# Mutating a nanobody against an RNA 2',3'-cyclic phosphodiesterase

The surface covered by the nanobody combined strands bearing aromatic and aliphatic side chains with loops rich in lysine and arginine. It belonged to the target, an RNA 2',3'-cyclic phosphodiesterase from Evansella. All structures and effects on binding described here were predicted by computation, and none was measured experimentally.

Target sequence: MASSHFFIGISVPENVNSYLVELQEQLSLENYYKKITFAEDFHITLLFLGDWGKEGDRESLWSALADRLAEEKPFKLALDRTGIFGSKNKPRVFWAGISGEQALSQIQELTSSKAEEYSFHREKRPYRPHITLAKSYNTDEDFSEGTGTTLNNMEWLVEEVILYEVRPGKKPMYKPVSKIQFSG

Starting nanobody: QVQLVESGGGSVQAGGSLRLSCAASGNDVSFDLYGWFRQAPGKEREGVAALNYFNEITYYADSVKGRFTVSLDNAKNTVYLQMNSLKPEDTALYYCAANPYEAGNGSLRPGKYQYWGQGTQVTVSA

Folding the sequences together gives this model.
């Protein structure tokens, strides 16, 4: 029996969610990609935990994170522009970028640092916050439309981080199972 | 459901080469992370190589760096491990692993992977 996998992330509000769905449709991303992010699955990832409990104590980590992150204040994020990972002509990943990310990067650092105390390994590469719109390029046709496009500067307040359970093959694939509120 | 099937294992003399393949089949076999692991008798399973398709980064254990290469044929949903300059200490059961979402940190750690193959034996004689 496969064990459940978890990650810590941030959801997006309904108006941002609706805008991103419209963007996926306007760009006809399903013609280029195997995997189009399901509307209820839009998120910003902070930290992947994997099969929880193999390397760390999940209750202890989550409790310690709740104590530490409760000291933090809510912060604003906004959509910025589209971006890609991979080649310019056939990008592997198409994403929506985030501005206001200094506070987000600080929260990610706090989360990663605390997880390290519980034997979770941290990523060595710089944190690149984004909202994935599509991935796994699947056509011989080039795609450059919409790349680097400035998005509506839609702002929202981030008041919490969410523990997500991954449910492979389901829609939505990511189920919120716990939340930590900022109260700082 | 998702199945990962390894092939290409076998016996080879030290200094030789082998190429392992791992074919993914089933629903939704678009993975963000692919890994190769190995387990020698009496030892813990260890990460050998990983390919993060999401951010285009490859990872290698220090013991195989420069000798092994992981690659992906995304159209065929098949990941490969090219093993060159094989040594007796590379003898192990080699497992393919995959993850349907971005795993982030620790790509050589087995706990980051949701799907596993049954393994293929590699034996390197002196």
């Amino acid at each position: 029996m496969a064990s459940s996998h978890f990650f810590i992330g941030i959801s997006v509000p309904e108006n941002v969610n609706s805008y991103l769905v419209e963007l996926q449709e306007q760009l006809s991303l399903e013609n280029y990609y195997k995997k189009i992010t399901f509307a209820e699955d839009f998120h910003i990832t902070l930290l992947f935990l994997g099969d929880w409990g193999k390397e760390g104590d999940r209750e202890s980590l989550w409790s310690a994170l709740a104590d530490r992150l409760a000291e933090e204040k809510p912060f604003k994020l906004a959509l910025d522009r589209t971006g890609i990972f991979g080649s310019k002509n056939k990008p592997r990943v198409f994403w929506a970028g985030i501005s206001g990310e200094q506070a987000l990067s600080q929260i990610q650092e706090l989360t990663s640092s605390k997880a390290e105390e519980y034997s979770f390994h941290r990523e060595k590469r710089p944190y690149r916050p984004h909202i994935t719109l599509a991935k796994s390029y699947n056509t011989d046709e080039d795609f450059s439309e919409g790349t680097g496009t400035t998005l509506n500067n839609m702002e929202w307040l981030v008041e919490e981080v969410i523990l997500y359970e991954v449910r492979p093959g389901k829609k939505p694939m990511y189920k919120p199972v716990s939340k930590i509120q900022f109260s700082g | 459901q998702v199945q990962l099937v390894e092939s290409g294992g076998g016996s080879v003399q030290a200094g030789g080469s082998l190429r392992l393949s791992c074919a993914a089949s089933g629903n939704d076999v678009s993975f963000d992370l692919y890994g190769w692991f190995r387990q020698a008798p009496g030892k813990e399973r260890e990460g050998v190589a990983a390919l993060n398709y999401f951010n285009e980064i490859t990872y290698y254990a220090d013991s195989v760096k420069g000798r092994f290469t992981v690659s992906l044929d995304n159209a065929k949903n098949t990941v490969y491990l090219q093993m060159n300059s094989l040594k007796p200490e590379d003898t192990a059961l080699y497992y393919c692993a995959a993850n349907p979402y971005e795993a982030g940190n620790g790509s050589l750690r087995p706990g980051k992977y949701q799907y596993w193959g049954q393994g293929t034996q590699v034996t390197v004689s002196a």

Residues were numbered sequentially along each chain, without an antibody numbering scheme. Each candidate was made from the parent sequence, the best design at that point, and compared with it.

## Candidate 1: P100R

The CDR3 mutation P100R was predicted to impair binding severely. Pro100 had only grazed the target's Lys35 and Lys135, and the arginine variant could not be placed reliably. Adding positive charge near those lysines, or losing proline's backbone restraint, may have unsettled the loop in this parent sequence.

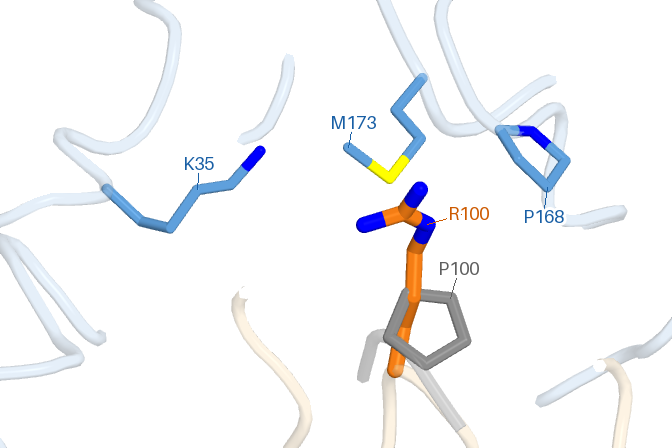
P100R, with the old side chain in gray, the new one in orange, and target residues Lys35, Pro168 and Met173 in blue. The close-ups each come from a single predicted structure, whose polar contacts are dashed; the text counts only contacts that most of the models share.

## Candidate 2: D32E

Computed binding went down with D32E in CDR1. Asp32 had rested against the target's Lys135 and formed a salt bridge with it, whereas the mutant gave no dependable binding geometry. Glutamate keeps the charge but adds a methylene group, so the position appeared sensitive to side-chain length.

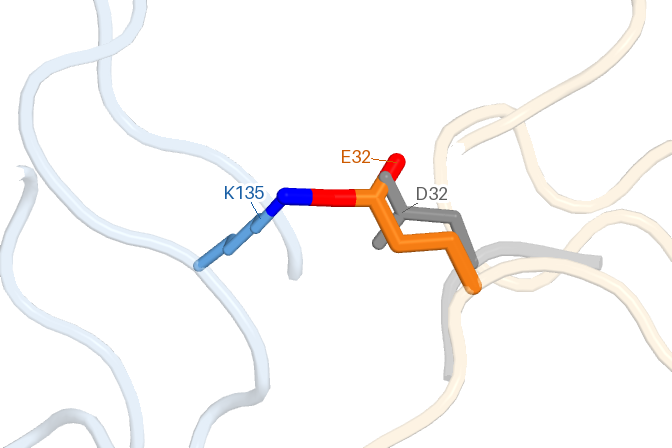
D32E beside target residue Lys135.

## Candidate 3: Y101V

Y101V in CDR3 left predicted binding about the same. Tyr101 had hydrogen-bonded to the target's His5 and lain against His5, Phe48 and Val166; valine retained only Phe48 and Val166. The backbone of binder Gly111 gained a hydrogen bond to His5, perhaps in compensation, while binder Asn105 lost its bond to the target's His121 backbone. The parent sequence was kept.

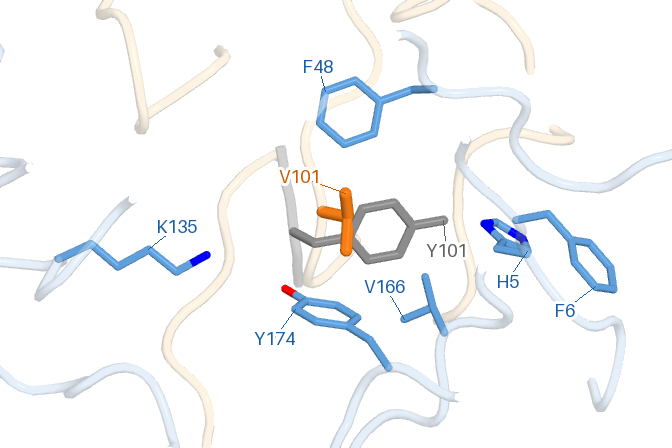
Y101V among target residues including His5, Phe48 and Val166.

## Candidate 4: E102A

With E102A in CDR3, the nanobody was expected to be a much weaker binder. Glu102 had leaned on Phe48 in a target strand, and the alanine variant yielded no trustworthy arrangement of the complex. Truncation removed both reach and negative charge, and either loss could have mattered.

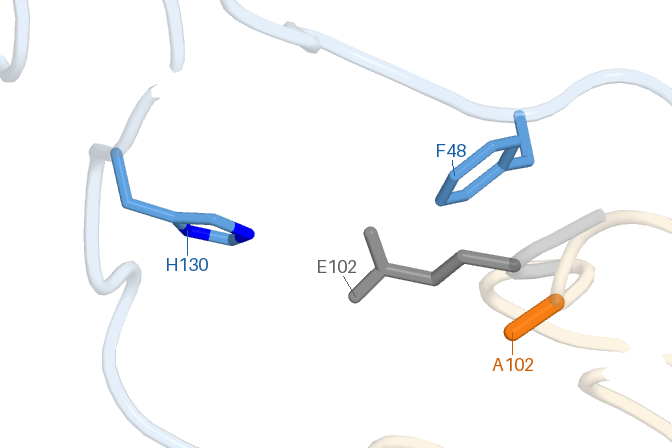
E102A with target residues Phe48 and His130.

## Candidate 5: K112M

K112M in CDR3 was predicted to improve binding and was carried forward. Lys112 had donated a hydrogen bond to the backbone of the target's Phe48. Methionine instead settled against Phe48, Leu49, Gly50 and Phe120, a largely nonpolar patch that probably suited a flexible, uncharged side chain better. The gain came despite the loss of a hydrogen bond from binder Gln114 to the target's Ser3 backbone.

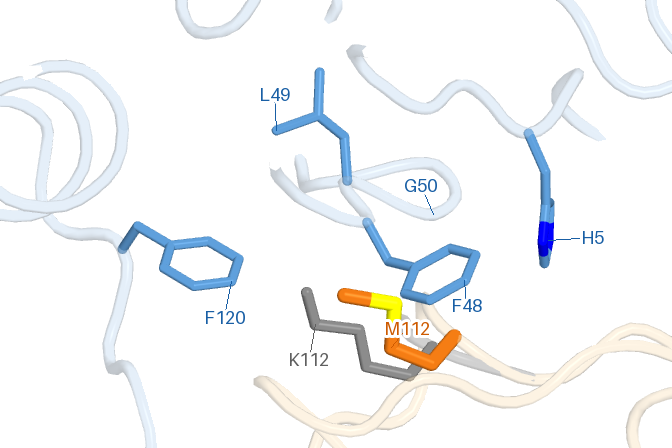
K112M with target residues His5, Phe48, Leu49, Gly50 and Phe120.

## Candidate 6: G104V

Computed binding held steady with G104V in CDR3, and the mutation was not retained. Gly104 had brushed the target's Phe48, Glu123 and Arg125. Valine made firmer contact with Phe48, but a backbone hydrogen bond from binder Tyr53 to target Arg92 disappeared, so the changes may have cancelled.

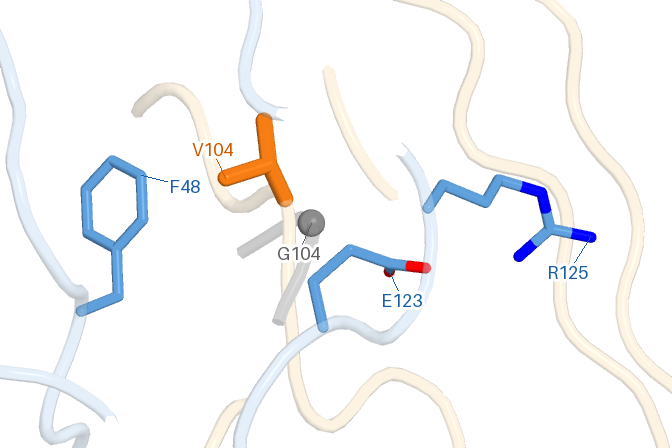
G104V near target residues Phe48, Glu123 and Arg125.

## Candidate 7: Y101W/A103G

The CDR3 pair Y101W/A103G made no appreciable difference to predicted binding. Tryptophan kept the tyrosine's packing against the target's His5, Phe48 and Val166 and extended it to Pro168, but gave up the hydrogen bond to His5. Ala103 had skimmed target Phe48 and Glu123, and glycine skimmed only Phe48. Neither mutation was carried forward.

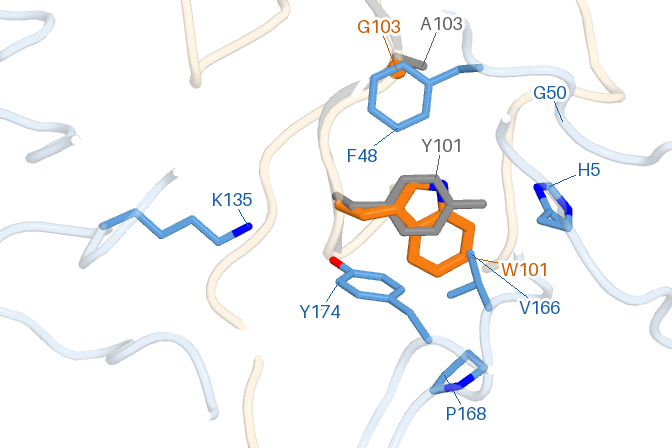
Y101W/A103G with target residues including His5, Phe48, Val166 and Pro168.

## Candidate 8: S107H

S107H in CDR3 was predicted to leave binding essentially unchanged and was set aside. Neither serine nor histidine made lasting contact with the target, which probably explained the tolerance for a larger side chain.

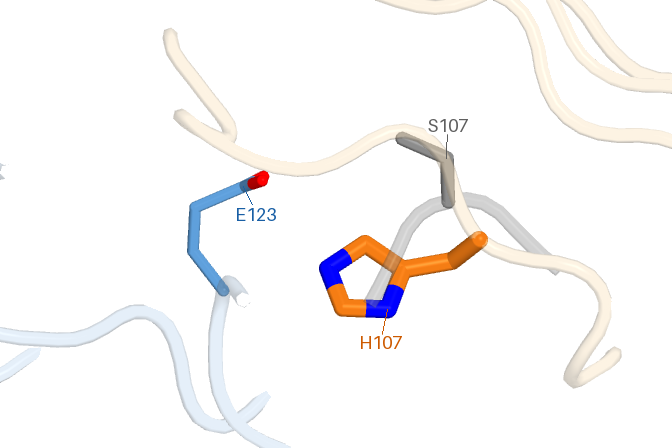
S107H shown with target residue Glu123.

## Candidate 9: S30D

The CDR1 mutant S30D was expected to bind about as well as the parent sequence, which stayed in place. Ser30 had touched the target's Lys34 and Lys35 and hydrogen-bonded to Ser136. Aspartate formed a salt bridge with Lys34 and a backbone hydrogen bond to Lys35, but merely rested against Ser136. The new polar interactions may only have replaced what was lost.

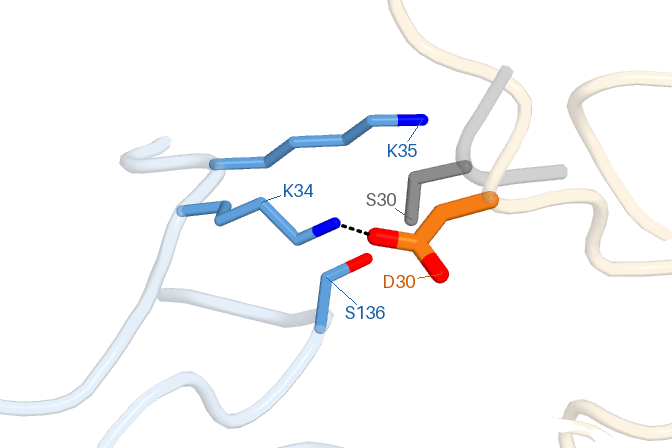
S30D beside target residues Lys34, Lys35 and Ser136.

## Candidate 10: E102W

E102W in CDR3 was predicted to diminish binding sharply. Glutamate had packed against the target's Phe48, whereas tryptophan hardly met it. An aromatic neighbor does not guarantee stacking: the rigid indole may have fitted poorly, and it also removed a negative charge from an interface rich in basic target residues.

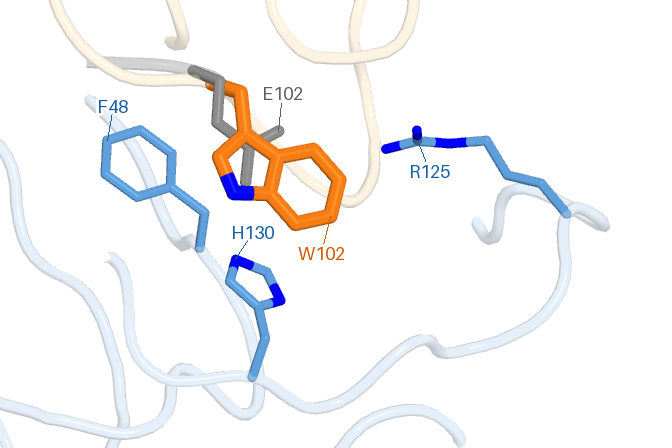
E102W with target residues Phe48, Arg125 and His130.

## Candidate 11: A103Y

Computed binding fell with A103Y in CDR3. Alanine had made only glancing contact with the target's Phe48 and Glu123. Tyrosine lay against Phe48, while binder Glu102 lost its own contact with that ring. The larger residue thus appeared to displace its neighbor.

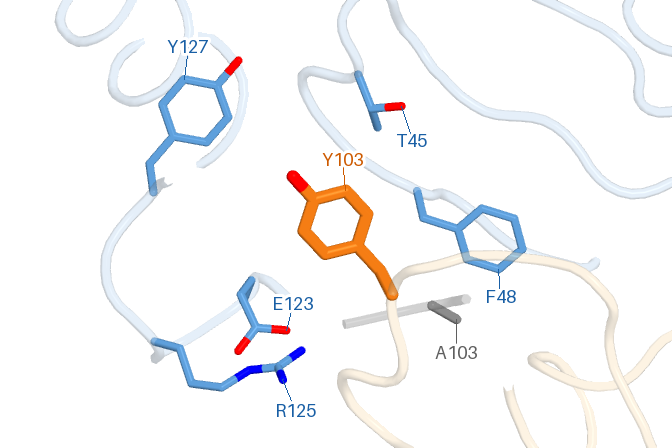
A103Y among target residues including Phe48, Glu123 and Arg125.

## Candidate 12: G111I/Y113S

G111I/Y113S in CDR3 was expected to give a weaker binder. Isoleucine preserved glycine's backbone-to-backbone hydrogen bond with the target's Asp51 and added contact with Trp52. Ser113 bonded through its backbone to target His5, which tyrosine had scarcely touched.

Elsewhere, binder Ala103 gained contact with target Phe48 as Glu102 lost it, and binder Met112 came away from target Leu49. This rearrangement may have outweighed the additions, though neither mutation could be blamed alone.

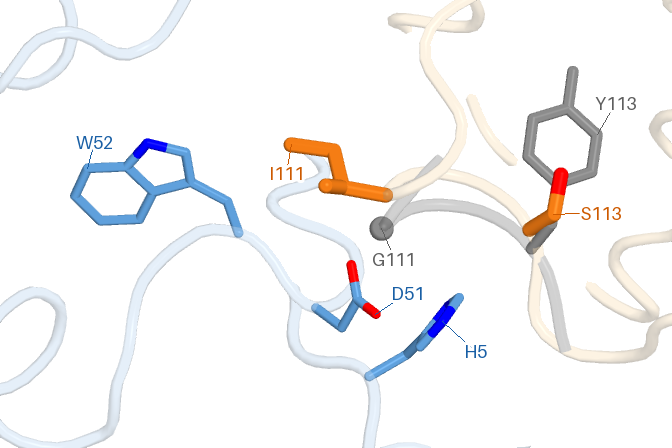
G111I/Y113S with target residues His5, Asp51 and Trp52.

## Candidate 13: N105D

N105D in CDR3 was predicted to boost binding and joined K112M in the parent sequence. Asn105 had only loosely approached the target's Leu47, Phe48 and the loop from His121 to Arg125. Aspartate packed against His121 and Glu123, hydrogen-bonded to both through its backbone, and also bonded to the backbone of Lys124. The target's Glu55 gained a salt bridge with binder Arg109 and a hydrogen bond with the Gly111 backbone.

Closer engagement of this mostly basic loop probably outweighed the repulsion between Asp105 and Glu123.

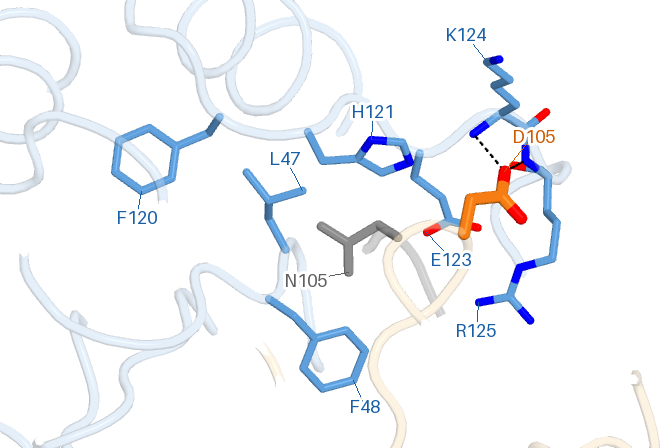
N105D with target residues including His121, Glu123, Lys124 and Arg125.

## Candidate 14: Y101E/Q114Y

Computed binding went up with Y101E/Q114Y, and both CDR3 mutations were carried forward. Glu101 gave up the tyrosine's contacts with the target's His5 and Val166, kept Phe48, and gained packing and a hydrogen bond with Tyr174. Tyr114 lay against target His5 and Pro168 as glutamine had, without the hydrogen bond to His5.

Binder Pro100 now met target Pro168, and binder Arg109 engaged Phe120 and the Ser119 backbone. Meanwhile, binder Tyr53 left target Ser136, and framework residues Asn74 and Asn77 lost their hydrogen bonds to target Lys34. Better seating of CDR3 was a plausible cause of the gain, but the mutations' individual shares were not isolated.

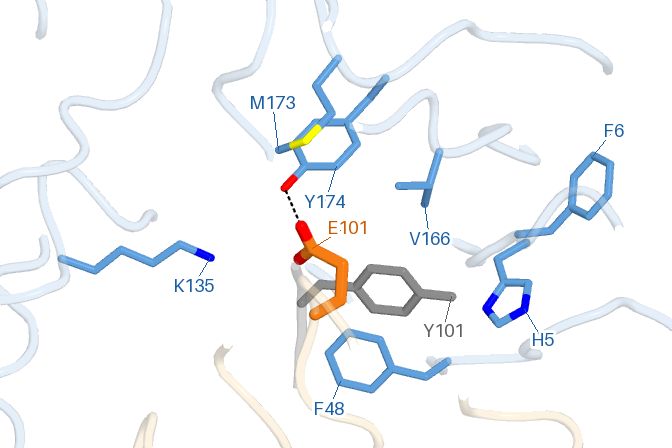
Y101E among target residues including His5, Phe48, Val166 and Tyr174.

## Candidate 15: I57F

I57F in CDR2 had no clear effect on predicted binding and was not kept. Ile57 had no persistent target contact in this parent sequence, while phenylalanine reached the target's Arg125. That arginine switched its salt bridge from binder Glu102 to Asp105, suggesting a redistribution of interactions with little net benefit.

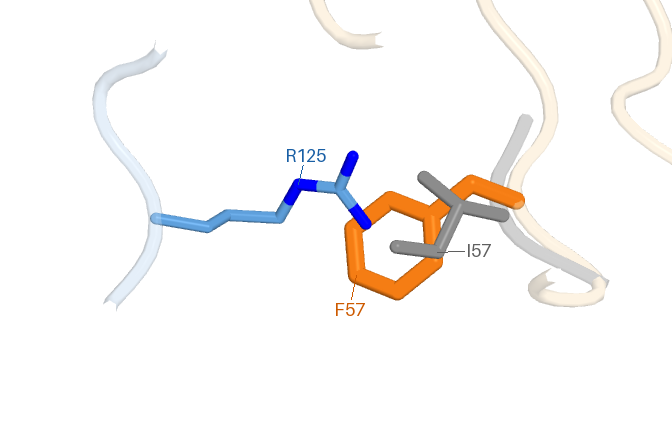
I57F beside target residue Arg125.

## Candidate 16: P100R

Applied to the current parent sequence, P100R left computed binding roughly level and was not adopted. Arginine lost proline's contact with the target's Pro168, made a backbone hydrogen bond to Lys135 and sat near the like charge of Lys35. Binder Glu102 also came off target Phe48.

The contrast with candidate 1 suggested that the intervening mutations had made the interface more tolerant, although the contacts did not show how.

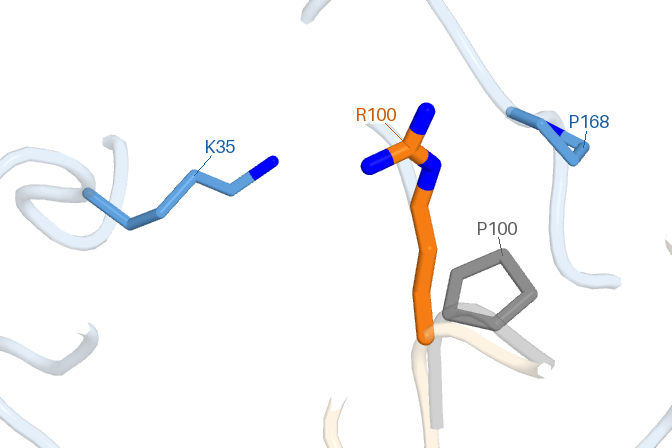
P100R with target residues Lys35 and Pro168.

## Candidate 17: E102Y

E102Y in CDR3 was predicted to impair binding. Glu102 had both packed against the target's Phe48 and formed a salt bridge with Arg125, whereas tyrosine only grazed Phe48. Binder Asn74 and Asn77 regained their bonds to target Lys34, but binder Ser30 lost its backbone bond to Lys35, and binder Arg109 left Phe120. Like alanine and tryptophan, tyrosine seemed unable to replace glutamate's combination of shape and charge.

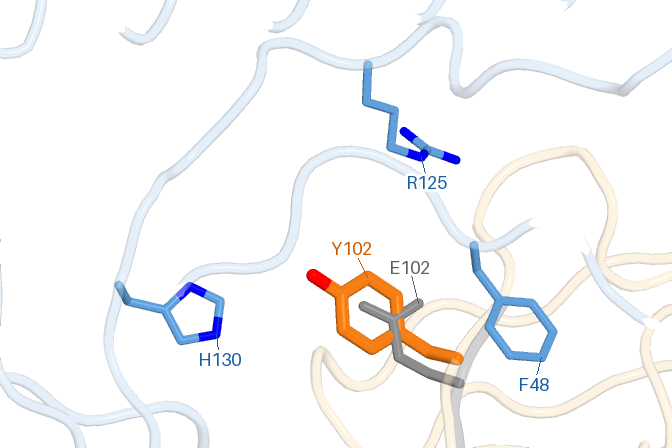
E102Y with target residues Phe48, Arg125 and His130.

## Candidate 18: Y53D

With Y53D in CDR2, expected binding stayed about the same, and the parent sequence was retained. Aspartate preserved the tyrosine's packing and backbone hydrogen bond with the target's Arg92 and added a salt bridge. Binder Glu56 already paired with that arginine, so another acid may have offered little.

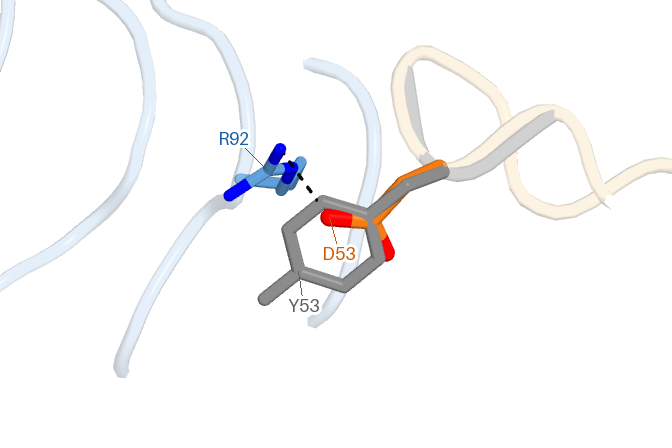
Y53D beside target residue Arg92.

## Final design: Y101E/N105D/K112M/Q114Y

Candidate 14 was the best design overall. It was expected to be a much stronger binder than the starting nanobody, and its interface was predicted with confidence.

Final sequence: QVQLVESGGGSVQAGGSLRLSCAASGNDVSFDLYGWFRQAPGKEREGVAALNYFNEITYYADSVKGRFTVSLDNAKNTVYLQMNSLKPEDTALYYCAANPEEAGDGSLRPGMYYYWGQGTQVTVSA

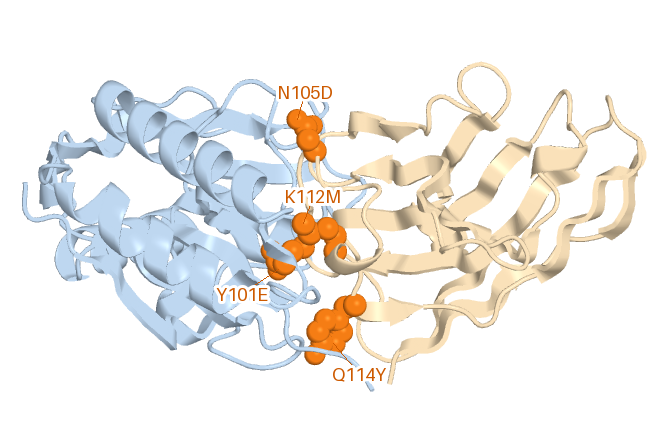
The final complex, with the target in pale blue, the binder in pale orange and the Y101E/N105D/K112M/Q114Y side chains as orange spheres.

## What this target wants from a binder

The predictions favored a CDR3 with a flexible nonpolar residue, Met112, by the target's Leu49 and a short acid, Asp105, against the loop from Glu123 to Arg125. Binder Glu101 and Tyr114 were favored as a pair, the acid reaching target Phe48 and Tyr174 and the ring covering His5 and Pro168. Glutamate at binder position 102, contacting target Phe48 and Arg125, was preferred to every replacement tried. Binder Arg109 and the Gly111 backbone added contacts around target Phe120 and Asp51, respectively.

In CDR1 and CDR2, the modelled interface paired binder acids with target bases: Asp28 with Lys35, Asp32 with Lys135 and Glu56 with Arg92. Binder Phe54, never mutated, supplied an aromatic ring against target Phe85, Val93 and His130.

The predictions argued against lengthening Asp32, making position 102 small or aromatic, putting a bulky tyrosine at 103, or combining G111I with Y113S. Arginine at 100 was at best neutral. Extra packing at 57 or 104 and new salt bridges at 30 or 53 brought no predicted gain, so an added contact alone was not enough reason to keep a mutation.